# Mutating a minibinder against a Peribacillus methyltransferase

The target was a class I SAM-dependent methyltransferase from Peribacillus.

Target sequence: MMNRWLIYTRPDWPFNWFFNQYYENGTNPRYFTFQIVFNLLSQRKENPVIIETGSQWLEKGDGSSTTIFCEYISRYGGKLISIDINPNTIKTVKEWTAGYQADKEFIASDSVAYLEKYQGPVDLIYLDSFHYSMDDGPNLQERRLESQEHNLKEFKAIEKQLSPSTIILLDDNFLPGGGKPTLTKDYLEQKGYICLLDFHQSIWIKEI

Starting binder sequence: MDFEELKEILAEELKKLAEELKKSDNPKLQRIMRYIVDDLAIALAKARRAHKGMDFDDDDFDDDFRR

Structure prediction before any mutation:
């Protein structure tokens, strides 16, 4: 009997060891949601295509998603497409991930523009671009809405390429004012998507 | 948001998922929700032990991880 939740129930497996150390056994709230996503992805698809919007911009911090996606695909196969509008961020993340033998494509582009033209499979779509403001500065509500609107535009731009089995992962949820995915979550509910977990990241699928 | 608050929020979400698991009439969804609930419960217990180990050396909660 093959248990598809092997990633964190098998501590002797290299990815589980790296994942636990990288996220400090739950110090980062994304520890809990990334576990579910990687376990589900491993069950649903071999050699997955992973698309992220917003490449990691710190070597370690926030979610460090680009590194952990590279670690996953270097061990289990697949492809990462990582999109960031800032070419300096792309340059930096290429340097940080250069040691991974993995199929990686880094795109310096507006994410909505790239996703609108994308043709191909998507097994995991991770939406984490446009900064969601947490400061006390002016026009806070407007700046938060810009982030929320961009998040929804990204989803709509890739929506036609999604399959029923695609995993949708939305970052920066549960923040004051609702967080980055507020509008996207409403849209997903209206379209009949299933929320598997609503936490600091929100996990959605169309069909089981 | 501090670490203890996050863990309590996750524990509450697990409780809600477990109750929804009983109410669902979709067997495939029940199976996936069961895996999510079980695996997150294990992950949360691990995270609580790791945090506790960082705070103290001589905690009396050894019985929680035996068996």
């Amino acid at each position: 009997m093959m248990n598809r939740w092997l990633i964190y129930t098998r501590p002797d497996w290299p990815f589980n060891w790296f994942f636990n150390q990288y996220y400090e056994n739950g110090t980062n709230p994304r520890y809990f949601t990334f576990q579910i996503v990687f376990n589900l992805l491993s069950q649903r698809k071999e050699n997955p295509v992973i698309i992220e919007t917003g490449s990691q911009w710190l070597e370690k911090g926030d979610g460090s998603s680009t590194t952990i996606f590279c670690e996953y695909i270097s061990r289990y196969g697949g492809k990462l497409i990582s999109i960031d509008i800032n070419p300096n961020t792309i340059k930096t993340v290429k340097e940080w991930t250069a040691g991974y033998q993995a199929d990686k494509e880094f795109i310096a582009s507006d994410s909505v523009a790239y996703l609108e033209k994308y043709q191909g499979p998507v097994d995991l779509i991770y939406l984490d671009s446009f900064h969601y403001s947490m400061d006390d500065g002016p026009n806070l509500q407007e700046r938060r809405l810009e982030s929320q609107e961009h998040n929804l535009k990204e989803f709509k731009a890739i929506e036609k390429q999604l399959s029923p089995s695609t995993i949708i992962l939305l970052d920066d949820n549960f923040l004051p004012g609702g967080g980055k995915p507020t509008l996207t979550k409403d849209y997903l509910e209206q379209k009949g998507y299933i929320c598997l977990l609503d936490f600091h990241q929100s996990i959605w699928i169309k069909e089981i | 948001m501090d670490f203890e608050e996050l863990k309590e929020i996750l524990a509450e979400e697990l409780k809600k998922l477990a109750e929804e698991l009983k109410k669902s009439d979709n067997p495939k969804l029940q199976r996936i929700m069961r895996y999510i609930v079980d695996d997150l419960a294990i992950a949360l217990a691990k995270a609580r032990r790791a945090h506790k180990g960082m705070d103290f050396d001589d905690d009396d909660f050894d019985d929680d991880f035996r068996r």

All structures and outcomes here were computed predictions, not experimental measurements.

## 1. L29V, R31W and D39Y

Together, L29V, R31W and D39Y lowered predicted affinity, so the starting design remained the incumbent. In the binder's second helix, L29 had rested against target I208 and D39 against target Y8, while R31 had no stable partner. The variant could not be placed reliably on the target, leaving its contacts unknown. Valine may have been too short, or tyrosine too bulky.

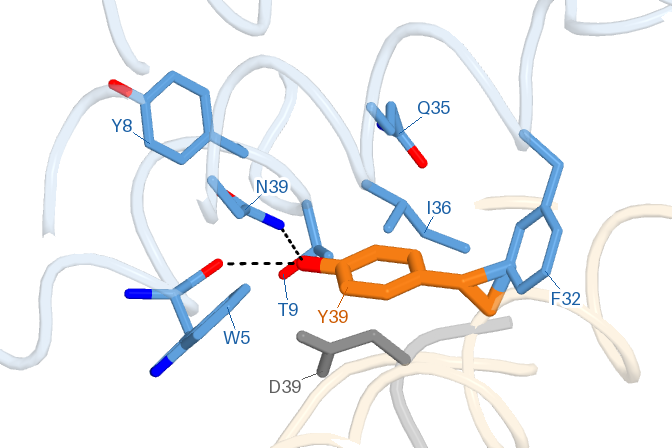
Binder mutation D39Y, with the old side chain gray, the new one orange and target residues, including Y8, I36 and N39, blue. In every panel, a dashed line is a polar contact in that particular model; a bond that most other predictions lack is treated as absent in the text.

## 2. L17F and L29I

The L17F and L29I variant was predicted to bind less strongly than the incumbent and was dropped. Binder L17, in the first helix, had grazed target L196 and L197, and binder L29 had met target I208. No dependable complex emerged. Both mutations preserved hydrophobic character, which suggested a problem of size or shape.

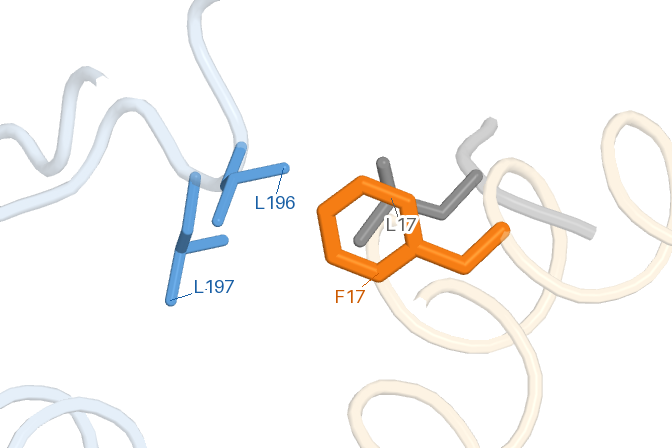
Binder mutation L17F beside target L196 and L197.

## 3. L10Q, I32L and I36S

As a result of L10Q, I32L and I36S, predicted affinity was lost, and the incumbent stayed. Binder L10 had lain against target F32 and F199, binder I32 against target I208, and binder I36 against the target's own I36 and L196. The variant's placement was uncertain. Glutamine and serine were plausible causes, since polar groups pay to shed water and a hydrophobic surface offers few hydrogen bonds in return.

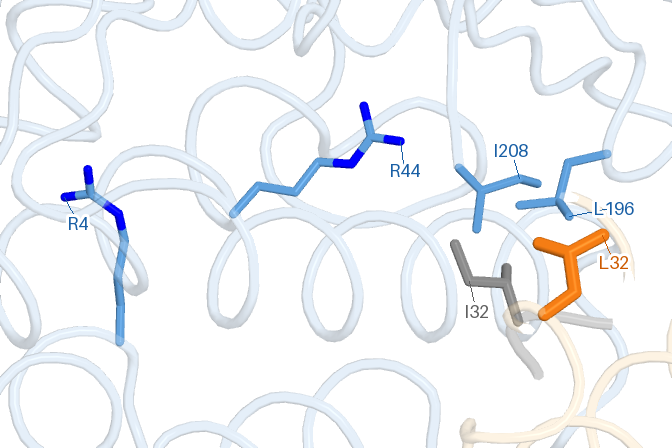
Binder mutation I32L with target R4, R44, L196 and I208.

## 4. E13R, I32V and I36L

The variant carrying E13R, I32V and I36L was expected to lose affinity and was set aside. Binder E13, in the first helix, had lightly touched target F174, L197 and D198, while the two isoleucines had covered target I208, I36 and L196. Arginine might seem a natural partner for the acidic D198, but no trustworthy binding geometry was found, and the charge reversal could not be separated from the reshaped hydrophobic side chains.

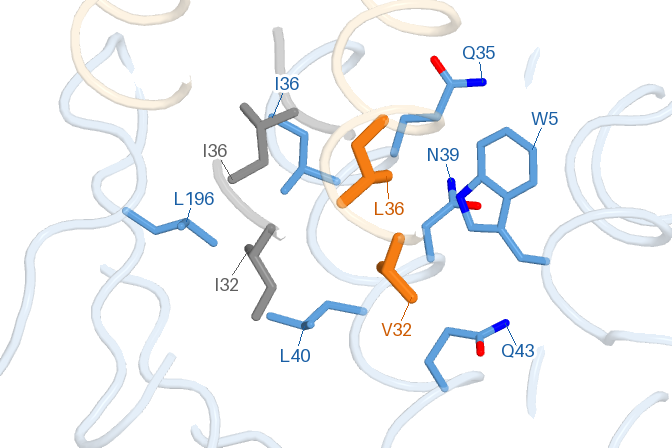
Binder mutations I36L and I32V near target I36, N39, L40 and L196.

## 5. F3R and D39W

What F3R and D39W did to this binder was lower its computed affinity, so neither was kept. Binder F3, early in the first helix, had made no consistent contact, whereas binder D39 had met target Y8. The new interface was unresolved, although a large indole ring may have been hard to fit where a short aspartate had been.

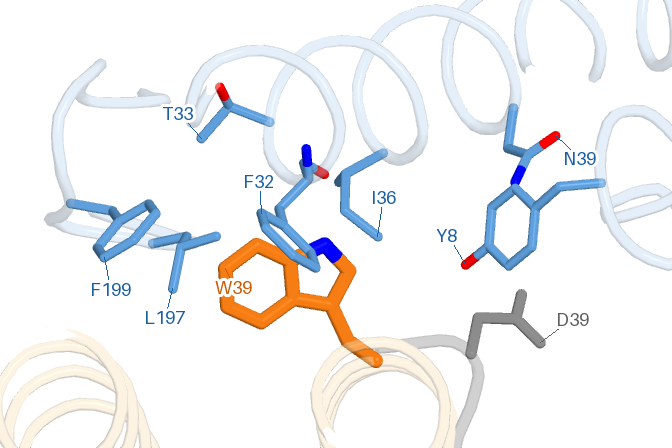
Binder mutation D39W, overlaid on the earlier design's pose, with target Y8, F32, I36 and N39.

## 6. L29P and Y35E

With L29P and Y35E, modelled binding was weaker than for the incumbent, which was retained. Binder L29 had contacted target I208, and binder Y35 had leaned on target R4 and W5. The variant found no convincing position. Proline lacks the backbone amide hydrogen used in helical bonding and may have disturbed the second helix, though the new glutamate could also have contributed.

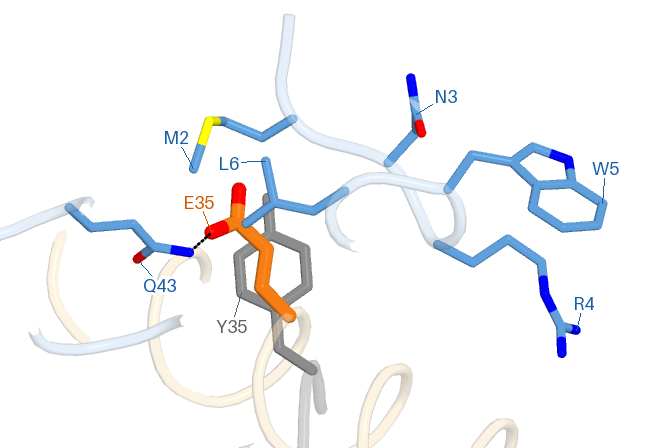
Binder mutation Y35E near target R4, W5 and Q43.

## 7. E19K and Y35I

Through E19K and Y35I, predicted affinity was neither appreciably gained nor lost, and the incumbent stood. Binder position 19, in the first helix, had no lasting target contact with either charge. At binder position 35, isoleucine kept the contact with target W5 but gave up that with R4. The aromatic ring therefore seemed dispensable when another hydrophobic side chain replaced it.

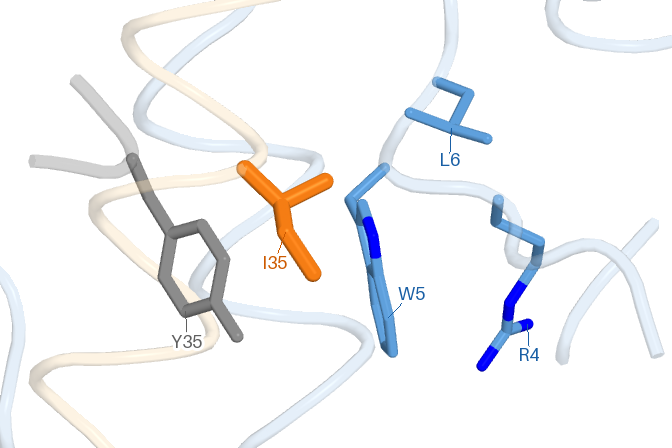
Binder mutation Y35I with target R4, W5 and L6.

## 8. D39T and A50K

The D39T and A50K variant was predicted to gain affinity, and it became the incumbent. The binder shifted: where its D39 had met target Y8, T39 now lay against target I36, and binder Y35 gained a hydrogen bond to target N39. Farther along the second helix, K50 only brushed target N25, as alanine had.

Threonine removed a charge and offered a methyl group beside a hydrophobic residue. That was a reasonable explanation, but neither mutation was tested alone.

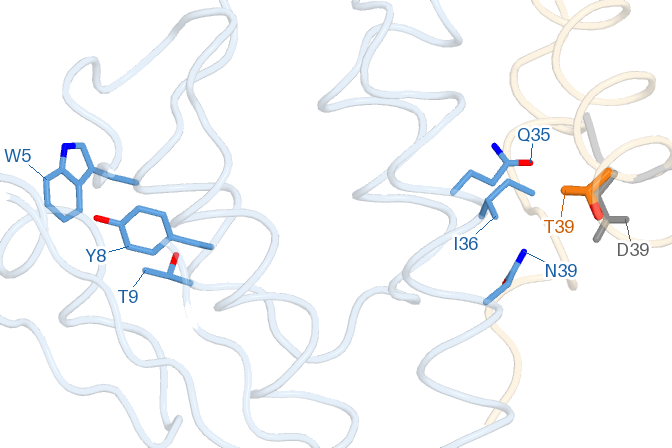
Binder mutation D39T with target Y8, Q35, I36 and N39.

## 9. E13R and L44V

Adding E13R and L44V to the new incumbent lowered predicted affinity, and both were discarded. Binder R13 formed a hydrogen bond to the backbone of target D198, which glutamate had only skimmed. In the second helix, however, V44 scarcely reached target F32, against which leucine had fitted. The binder moved, bringing its L6 onto target F32 and taking its F3 away from target G26 and T27. The lost packing apparently outweighed the additions.

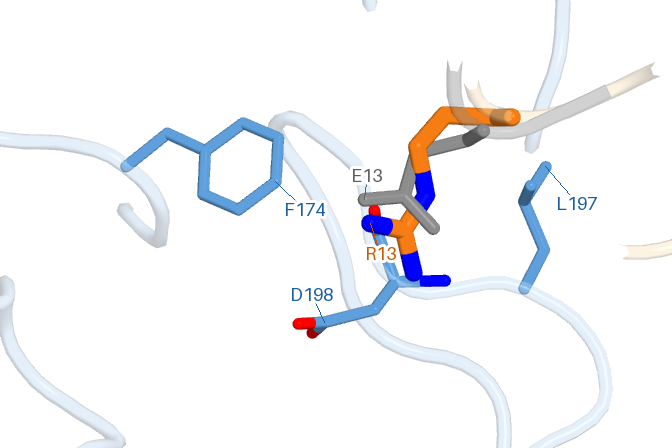
Binder mutation E13R with target F174, L197 and D198.

## 10. L17I and A43Y

The variant with L17I and A43Y was computed to bind less strongly than the incumbent and was not pursued. Binder position 17 lost its faint contact with target L196 and L197. Binder A43, in the second helix, had nestled against target Y31 and F32, but tyrosine retained only F32.

The larger ring may have displaced the binder, whose F3 left target G26 and T27 and whose L6 left target P29. Binder I36 reached target L197, and binder E13 gained a hydrogen bond to the backbone of target D198, though this brought two negative charges close.

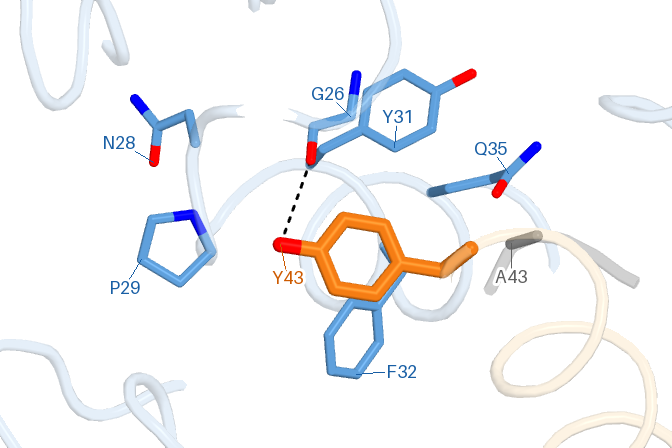
Binder mutation A43Y near target P29, Y31 and F32.

## 11. L10Q, I36F and D64N

As a result of L10Q, I36F and D64N, a great deal of predicted affinity was lost, and the incumbent held. Binder D64 lay in a loop without a regular target partner, but binder L10 had engaged target F32 and F199, and binder I36 had engaged target I36 and L196. No reliable arrangement was obtained. Polarity at one hydrophobic site, extra bulk at the other, or both could have been responsible.

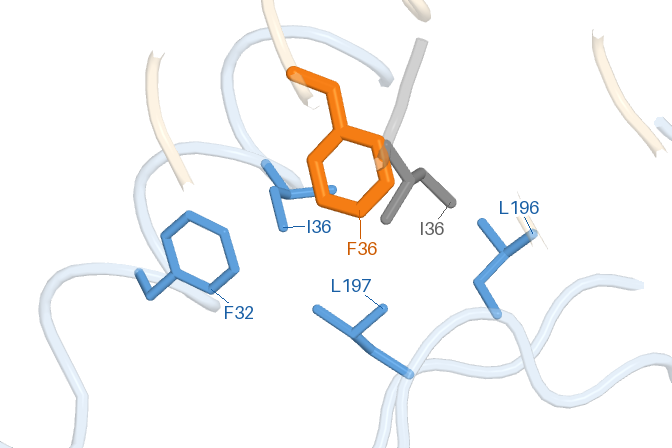
Binder mutation I36F with target F32, I36, L196 and L197.

## 12. L10I and L40E

The L10I and L40E variant was expected to lose affinity heavily and was rejected. Binder L10 and L40 had converged on target F32 from different helices, also touching target F199 and I36, respectively. The variant's contacts could not be established. Burying a carboxylate in that hydrophobic patch seemed the likeliest penalty, although isoleucine's different branching may have added to it.

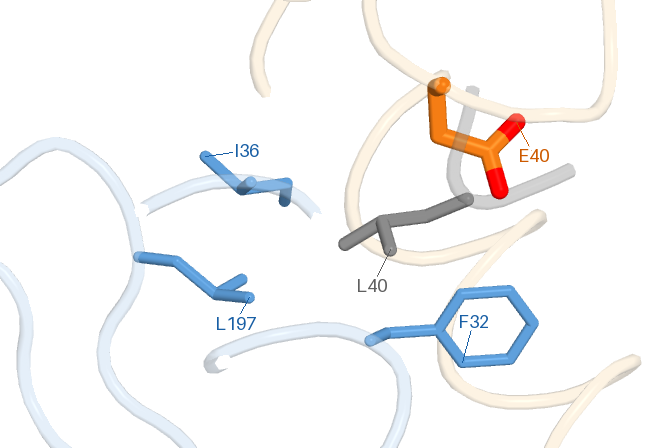
Binder mutation L40E with target F32, I36 and L197.

## 13. Y35I and A43N

Y35I and A43N left predicted affinity about unchanged and were not carried forward. Binder I35 could not make tyrosine's hydrogen bond to target N39, but lay against target N39, L40 and Q43. Binder N43 kept alanine's contacts with target Y31 and F32 and added a hydrogen bond to Y31.

As the binder settled differently, its T39 formed a hydrogen bond to target N39, while its F3, I32 and L44 parted from target G26, I208 and F32, respectively. The gains and losses appeared to cancel.

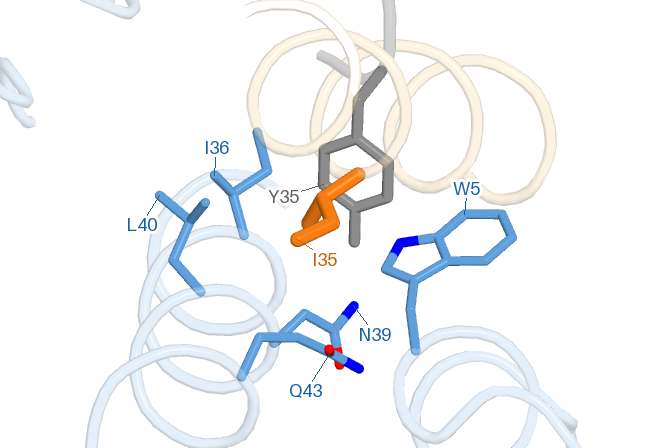
Binder mutation Y35I near target N39, L40 and Q43.

## 14. E13H, F61W and F65D

For the E13H, F61W and F65D variant, predicted binding was weaker, so the incumbent continued. Binder E13 had made only glancing contact with target L197 and D198, and the binder's loop residues F61 and F65 had made none that persisted. With the new complex uncertain, the contacts did not explain the loss.

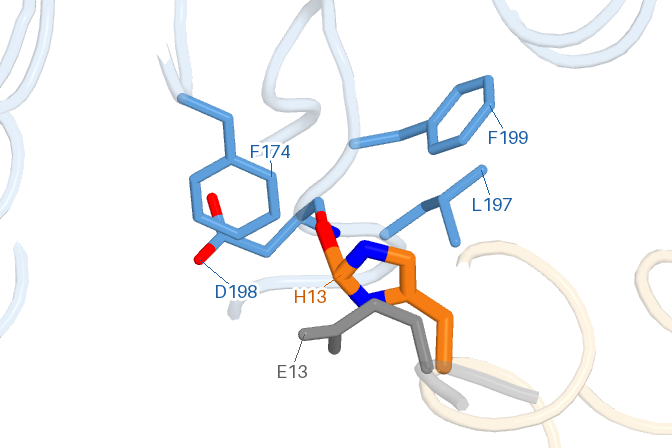
Binder mutation E13H with target F174, L197, D198 and F199.

## 15. I32Y and F61I

With I32Y and F61I, computed affinity was lost, and the pair was dropped. Binder I32 had sat against target L196 and I208. Tyrosine kept I208, exchanged L196 for target L40 and formed a hydrogen bond to target R44. Binder position 61 still had no steady partner, and a shift in orientation separated binder F3 from target G26. The added hydrogen bond may not have repaid the disturbed fit.

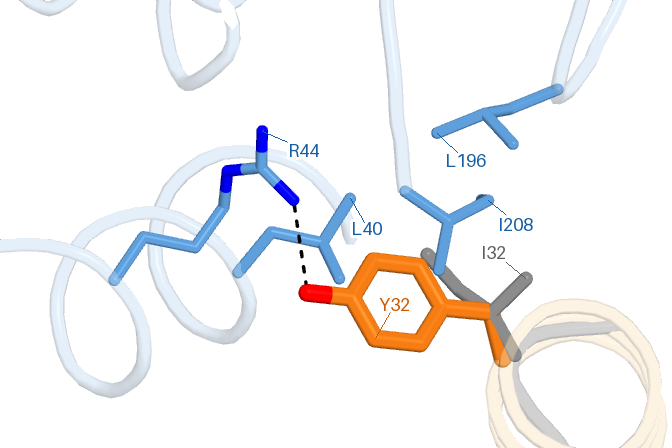
Binder mutation I32Y with target L40, R44, L196 and I208.

## 16. T39I and R67P

The T39I and R67P variant was predicted to lose affinity, leaving the incumbent in place. Binder T39 had rested on target I36, while R67, the binder's last residue, had no stable contact. The variant could not be positioned with confidence. If position 39 was responsible, it may have needed threonine's small size or hydroxyl group more than added hydrophobicity.

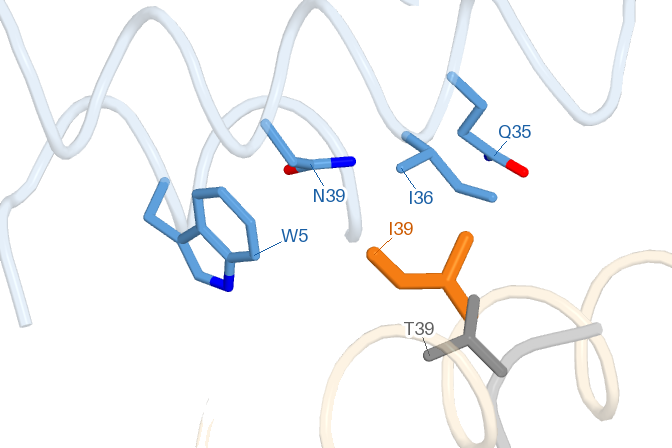
Binder mutation T39I with target W5, Q35, I36 and N39.

## 17. L6E, K16R and R34D

Together, L6E, K16R and R34D greatly raised predicted affinity, and this variant became the incumbent. In the binder's first helix, E6 lay against target P29 and F199 as leucine had, presumably through its methylene groups. Binder positions 16 and 34, in the first and second helices, had no consistent target contact before or after.

The binder shifted so that its K7 met target F32 and formed a hydrogen bond to the backbone of target G26, while its E13 formed one to the backbone of target D198. Binder F3 lost target G26, and binder A43 lost target Y31. The binder's more negative charge may have favored this arrangement, but no single mutation could be credited.

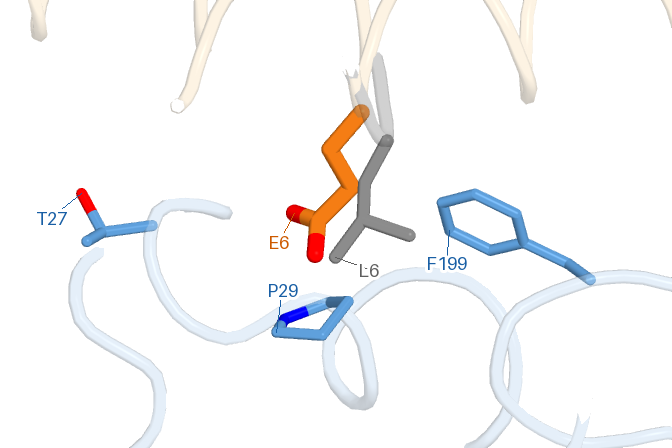
Binder mutation L6E with target T27, P29 and F199.

## What the target wanted from a binder

The best design carried L6E, K16R, R34D, D39T and A50K. It had a confidently modelled interface and was predicted to bind far better than the starting binder.

Final binder sequence: MDFEEEKEILAEELKRLAEELKKSDNPKLQRIMDYIVDTLAIALAKARRKHKGMDFDDDDFDDDFRR

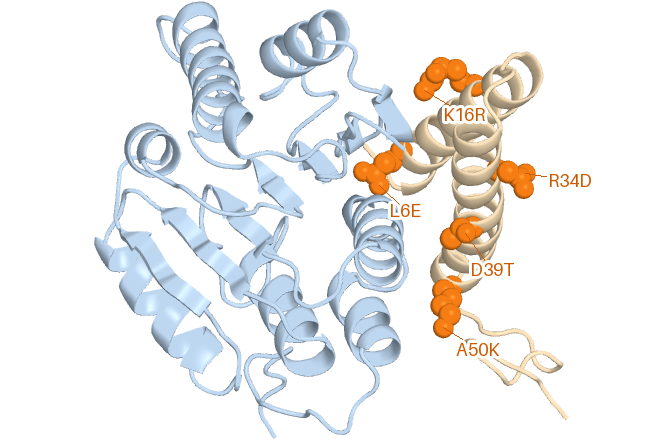
The whole final complex, with the target pale blue, the binder pale orange and side chains that differ from the start as orange spheres.

The predictions favored a hydrophobic face spanning two helices. Binder I9 and L10 covered target F174, F199 and F32; binder I36, L40 and L44 covered target F32, I36, L196 and L197; and binder K28, L29 and I32 met target I208. The original leucines and isoleucines looked safest here, since every variant altering position 10, 29, 32, 36, 40 or 44 fared worse, although each carried more than one mutation.

Around that face, the predictions favored small, uncharged threonine at binder position 39, and accepted tyrosine or isoleucine at 35 and alanine or asparagine at 43. The best arrangement also had glutamate at 6, with the long polar side chains of binder K7 and E13 at sites of hydrogen bonding to the target backbone at G26 and D198.

They disfavored variants with polar or charged residues at binder positions 10, 36 or 40, large rings at 32, 39 or 43, or proline at 29. A new hydrogen bond was no guarantee of better predicted binding when existing packing was lost along with it.